Interviewer: What is the target, and where does the binder sit?

Designer: It is a putative DNA binding protein from Streptococcus. The binder, a nanobody, is modelled against a patch of helices, loops and strands that mixes tryptophans and leucines with acidic side chains.

Interviewer: Here is the target sequence: MYQVIKMYGDWEPWWFLDGWTDDIVAQKRFATFESAASYYEKEWQKGCRHYSCYDSHQDFLAAFWNQEDERWCEECNEYLQQYHSLLLLKDGKPLPRQWHRKSLIKKNSQTPPKSCQMKD

And here is the starting nanobody: EVQLVESGGGLVQPGGSLTLSCAASGFTISSYSMAWYRQAPGKKRELVAYIASTGRAEYMKSVKGRFTISRDNAKNSVYLQMNSLRAEDTAVYYCAAIRRRYREYYWGQGTLVTVSS

How should I read the comparisons?

Designer: Every structure and outcome is computed, with binding judged at the predicted interface, and nothing is measured. Each candidate is built on the current lead and compared with it. Numbering is sequential along each chain, with no antibody scheme.

Interviewer: What happens with Y50F and R56K together, in the nanobody's CDR2?

Designer: The pair is predicted to weaken binding greatly. In the starting binder, Tyr50 rests against target Trp15 and Leu17 and hydrogen-bonds to the Asp18 backbone, while binder Arg56 bonds to the backbone of target Trp15 and Phe16. The candidate has no reliable pose, and neither swap can be blamed alone.

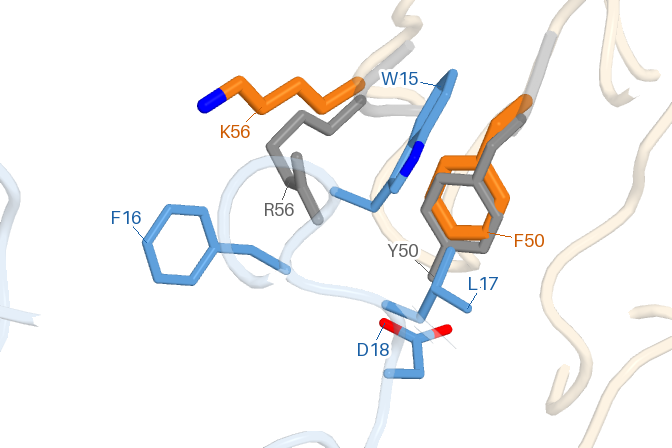
Y50F and R56K are shown with old side chains gray, new ones orange, and target Trp15, Phe16, Leu17 and Asp18 blue. Only one of the repeated predictions is pictured each time, with dashes for its possible hydrogen bonds; the description keeps to bonds found in a majority of the models.

Interviewer: And Y50H on its own?

Designer: It is predicted to weaken binding. Histidine is smaller and more polar than tyrosine, so it may suit target Trp15 and Leu17 less well, but the pose is too uncertain to tell.

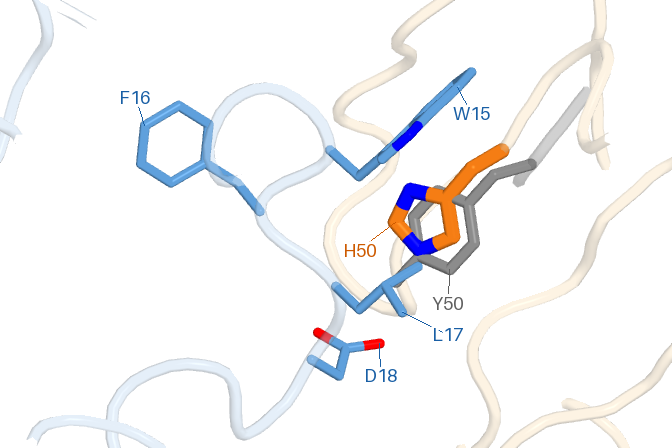
Y50H is shown near target Trp15, Phe16, Leu17 and Asp18.

Interviewer: What about A52S in CDR2 with E104D in CDR3?

Designer: Together they are predicted to strengthen binding, and this candidate becomes the current lead. Before and after, position 52 only grazes target Asp18, and position 104 target Glu75. Elsewhere, binder Gln39 gains contact with target Glu78, and binder Arg101 loses a salt bridge to target Asp22. These contacts offer no clear explanation.

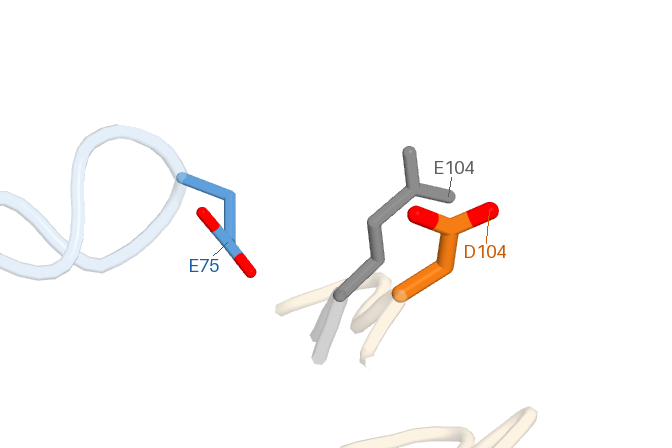
E104D is shown beside target Glu75.

Interviewer: Suppose S52A puts the alanine back.

Designer: Predicted binding weakens, so serine stays. Either residue just brushes target Asp18, but binder Gln39 and Lys44 lose contacts with target Glu78 and Glu70, respectively. Since binder Asp104 remains, this comparison isolates a contribution from the serine, possibly an indirect one.

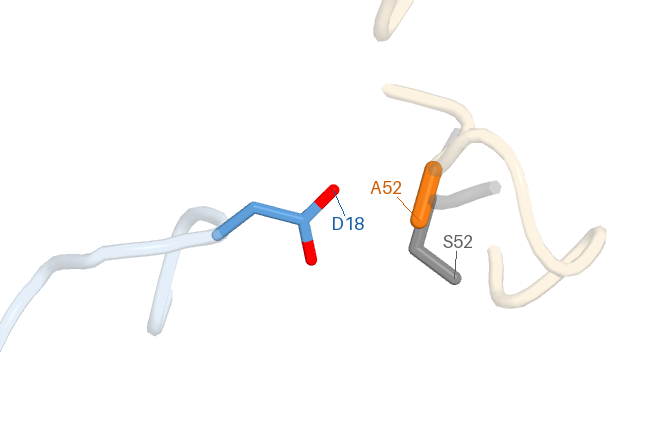
S52A is shown beside target Asp18.

Interviewer: What does S33H do in CDR1?

Designer: It is predicted to weaken binding sharply. Binder Ser33 hydrogen-bonds to target Asp18, and with histidine the nanobody cannot be placed with confidence. The ring may be too bulky for a spot that suits a small hydroxyl.

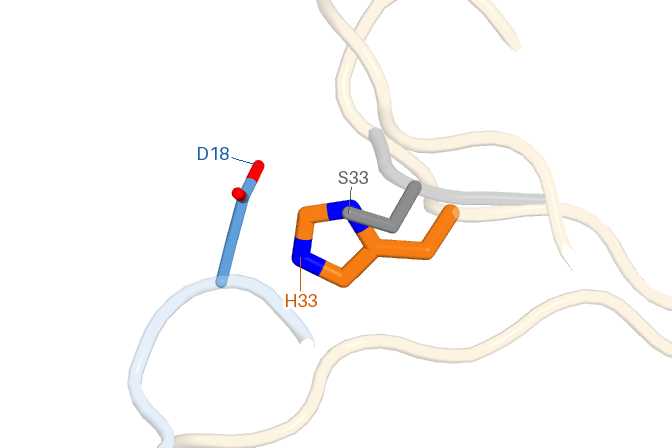
S33H is shown with target Asp18.

Interviewer: And R100S, in CDR3?

Designer: Binding is expected to weaken. Binder Arg100 lies along target Trp11 and the stretch from Leu17 to Trp20, making backbone hydrogen bonds as well as a salt bridge with Asp23. Serine only skims target Asp18, Gly19 and Asp22, so it probably lacks the reach.

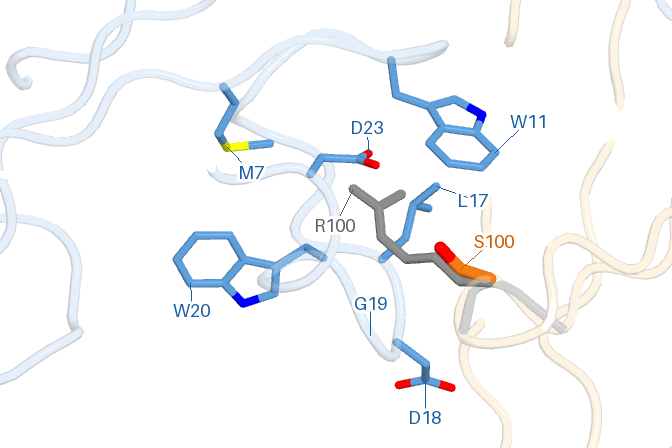
R100S is shown among target residues including Trp11, Leu17, Trp20 and Asp23.

Interviewer: How does Y50M fare alongside R103M?

Designer: That candidate is predicted to weaken binding substantially. It replaces both the binder's ring against target Trp15 and Leu17 and a CDR3 arginine that pairs with target Asp23 in the current lead. No dependable pose emerges, and the two effects cannot be separated.

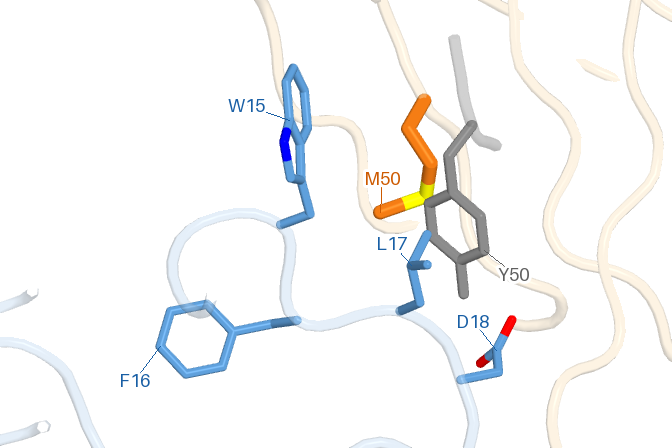
Y50M is shown near target Trp15, Phe16, Leu17 and Asp18.

Interviewer: What about Y105F, which removes a hydroxyl in CDR3?

Designer: This swap is predicted to strengthen binding and is carried forward. Binder Tyr105 hydrogen-bonds to target Asp10 and touches Trp11 and Glu75, whereas phenylalanine sits against Glu75 and Cys76. The nanobody shifts, losing some framework contacts while its Ser53 gains hydrogen bonds to target Asp18. The benefit may come from that repositioning.

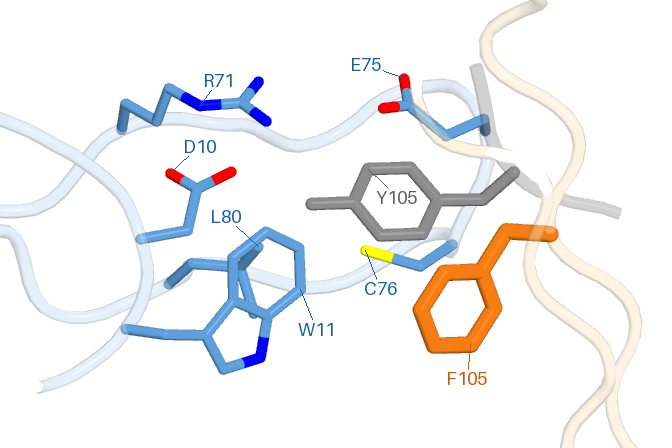
Y105F is shown among target residues including Asp10, Trp11, Glu75 and Cys76.

Interviewer: What does S52T do to this lead?

Designer: It is predicted to weaken binding. Threonine presses on target Asp18, which serine hardly reaches, but neighboring binder Ser53 loses its hydrogen bonds to that aspartate. In this setting, the added methyl seems to disturb a useful polar arrangement.

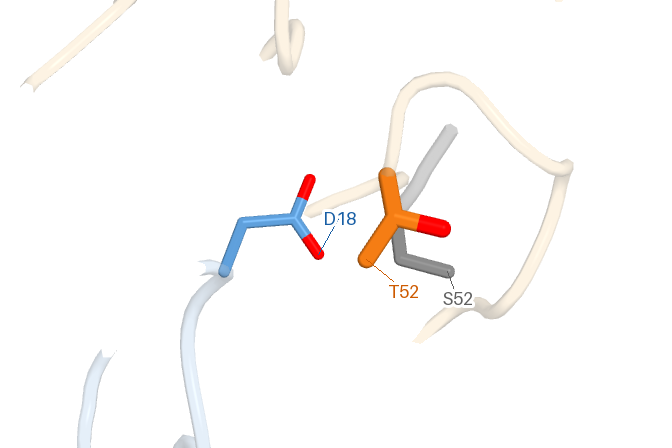
S52T is shown beside target Asp18.

Interviewer: And E58M combined with R103Y?

Designer: Predicted binding weakens severely. In the current lead, binder Glu58 in CDR2 leans on target Trp15, and binder Arg103 forms a salt bridge with target Glu75, though it also lies near the like charge of target Arg71. The candidate's placement is uncertain, leaving the cause unresolved.

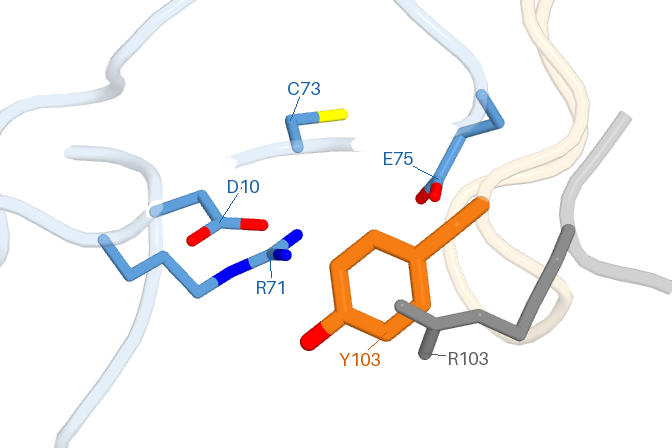
R103Y, laid onto the earlier design's pose, is shown with target Asp10, Arg71, Cys73 and Glu75.

Interviewer: What comes of Y50T with R100Y?

Designer: Predicted binding is about the same, so neither swap is kept. Binder Thr50 retains contact with target Trp15 and Leu17 but drops the bond to the Asp18 backbone. Binder Tyr100 still meets target Trp11, with a hydrogen bond to Asp23 replacing the salt bridge. As the pose moves, binder Ser33 gains contacts and Arg56 loses some, so gains and losses may cancel.

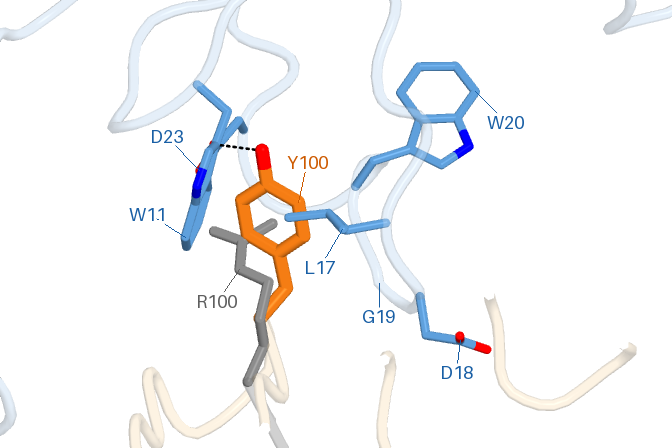
R100Y is shown among target residues including Trp11, Gly19, Trp20 and Asp23.

Interviewer: How about S33L?

Designer: It is predicted to weaken binding by a wide margin. Leucine touches target Leu17 and Asp18 but cannot make serine's hydrogen bond. The pose changes, and binder Tyr50 and Ser53 lose their bonds to Asp18 too. Taken with histidine, this suggests that position 33 needs to be small and polar.

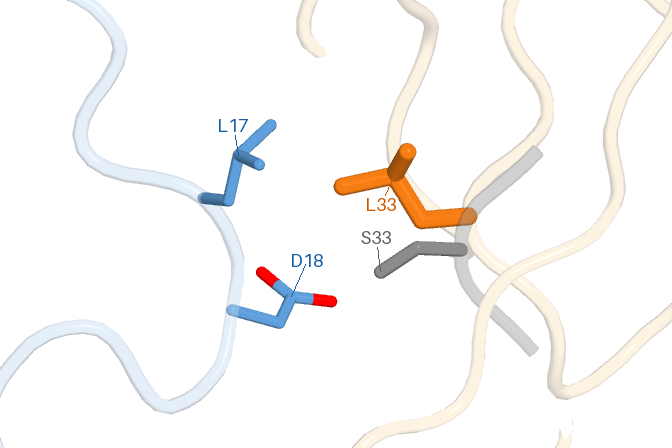
S33L is shown with target Leu17 and Asp18.

Interviewer: And S53T, in CDR2?

Designer: It leaves predicted binding essentially unchanged, and serine stays. Both residues hydrogen-bond to target Asp18 through backbone and side chain, so the extra methyl appears to be tolerated.

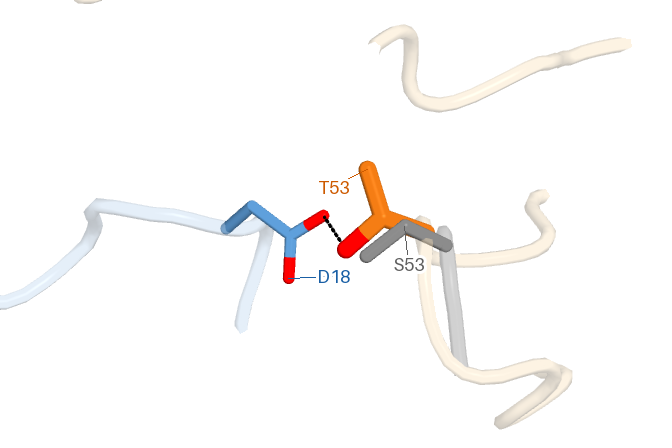
S53T is shown beside target Asp18.

Interviewer: What happens with F105L?

Designer: Binding is predicted to weaken. Leucine keeps the contact with target Cys76 but gives up Glu75. The nanobody also moves, and its Arg100 and Arg103 no longer rest on target Trp11 and Glu75, respectively. The broader aromatic ring may help seat CDR3.

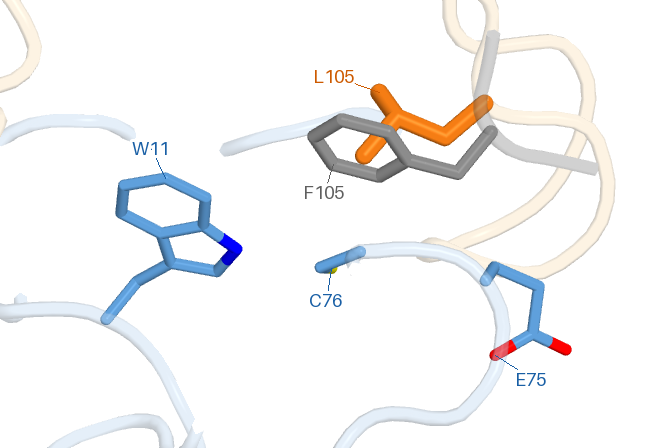
F105L is shown with target Trp11, Glu75 and Cys76.

Interviewer: What about R56Y?

Designer: This swap is expected to weaken binding. Binder Arg56 lies against target Phe16 and hydrogen-bonds to the backbone of Trp15 and Phe16, while tyrosine makes only glancing contact with them. A rigid ring may fit this edge less well than a flexible, positively charged chain.

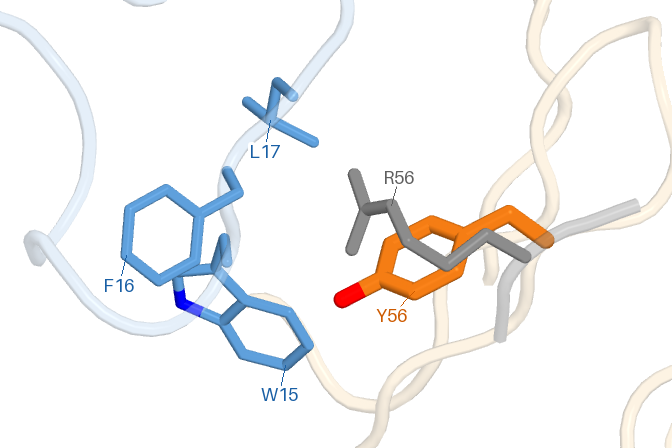
R56Y is shown near target Trp15, Phe16 and Leu17.

Interviewer: And Y50T by itself?

Designer: It is predicted to strengthen binding, and it joins the current lead. Threonine still contacts target Trp15 and Leu17, although tyrosine's bond to the Asp18 backbone goes, as do binder Arg56's hydrogen bonds. In return, binder Ser33 reaches target Leu17 and the Asp18 backbone, and binder Ile98 meets target Trp11. The compact side chain may let other residues settle closer. It also suggests that R100Y offsets this benefit in the earlier pair.

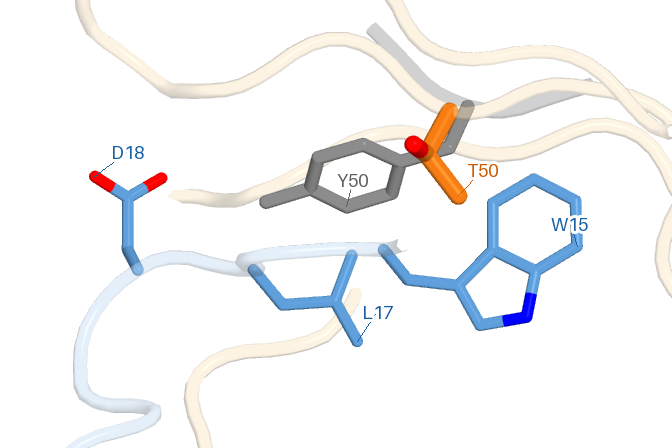
Y50T is shown with target Trp15, Leu17 and Asp18.

Interviewer: What does R100Q do?

Designer: Predicted binding holds about level, so arginine remains. Glutamine keeps the contact with target Trp11 and trades the Asp23 salt bridge for a hydrogen bond. Set beside serine, this suggests that length and a polar tip matter more than charge.

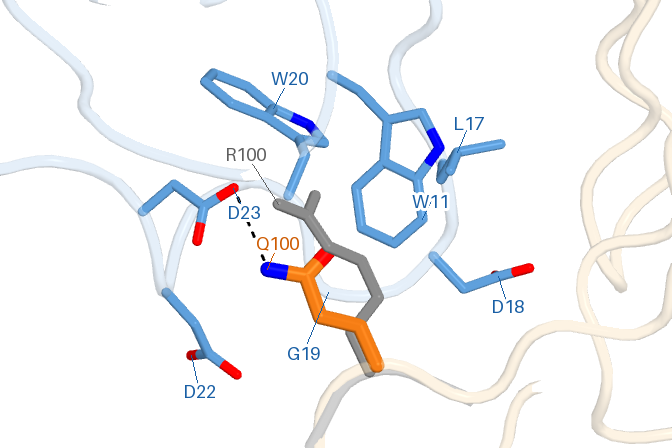
R100Q is shown among target residues including Trp11, Asp22 and Asp23.

Interviewer: And R56K alone?

Designer: It makes little difference to predicted binding and is not kept. Binder Arg56 now only leans on target Phe16, and lysine has no lasting target contact. With the backbone bonds already gone, there may be little to lose. That need not hold for the first candidate, whose parent still has them.

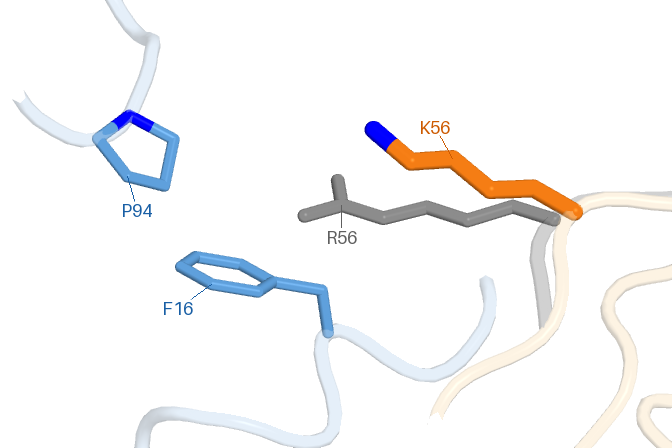
R56K is shown with target Phe16 and Pro94.

Interviewer: What about S52T on the current lead?

Designer: Here it is predicted to strengthen binding, and it is kept. Where serine only grazes target Asp18, threonine nestles against Leu17 and Asp18, and binder Ser53 retains its hydrogen bonds. The only sequence difference from the earlier S52T candidate is Y50T, so the smaller neighbor plausibly makes room for the methyl.

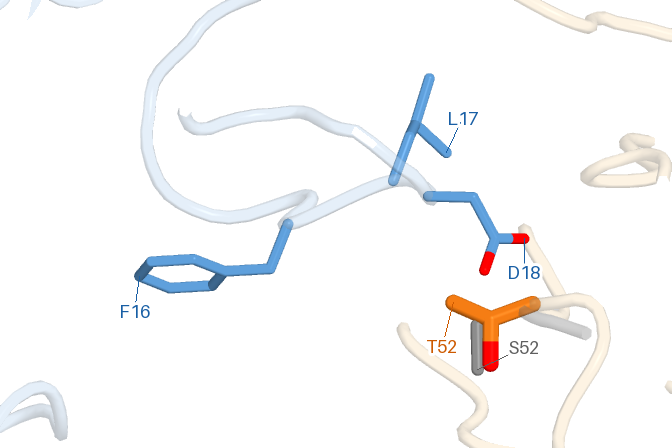
S52T is shown with target Phe16, Leu17 and Asp18.

Interviewer: Which design comes out best overall?

Designer: That one, carrying Y50T, A52T, E104D and Y105F relative to the start. It is predicted to bind far more strongly than the starting nanobody, with a confidently modelled interface. Its sequence is: EVQLVESGGGLVQPGGSLTLSCAASGFTISSYSMAWYRQAPGKKRELVATITSTGRAEYMKSVKGRFTISRDNAKNSVYLQMNSLRAEDTAVYYCAAIRRRYRDFYWGQGTLVTVSS

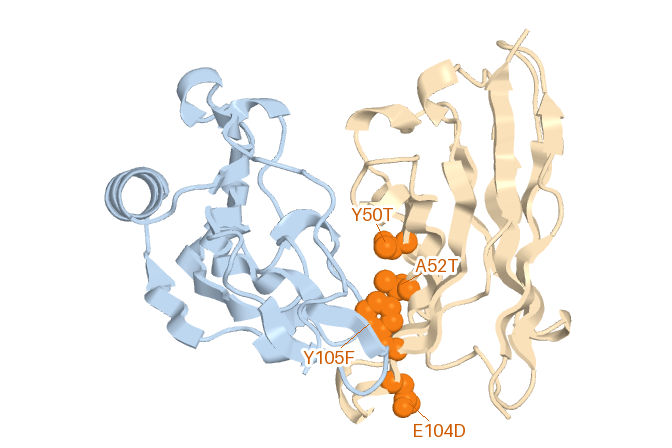
The whole final complex is shown with the target pale blue, the binder pale orange and the side chains that differ from the start as orange spheres.

Interviewer: So what does this target want from a binder?

Designer: The predictions favor small hydroxyl-bearing residues around target Leu17 and Asp18. On the binder, that means Ser33 and either serine or threonine at 53 for hydrogen bonds, plus threonines at 50 and 52 for close packing. Threonine at 52 is favored beside Thr50 but disfavored beside Tyr50.

In CDR3, they favor a long polar residue at 100, arginine or glutamine, spanning target Trp11 and Asp23. They also favor phenylalanine at 105, which in the final model touches target Trp11, Cys73, Glu75, Cys76 and Leu80. Binder Asp104 is carried along without evidence of its own benefit, and position 56 accepts arginine or lysine once Thr50 is present.

On these predictions, the binder should avoid bulk at 33, histidine at 50, alanine at 52, tyrosine at 56, serine at 100 and leucine at 105.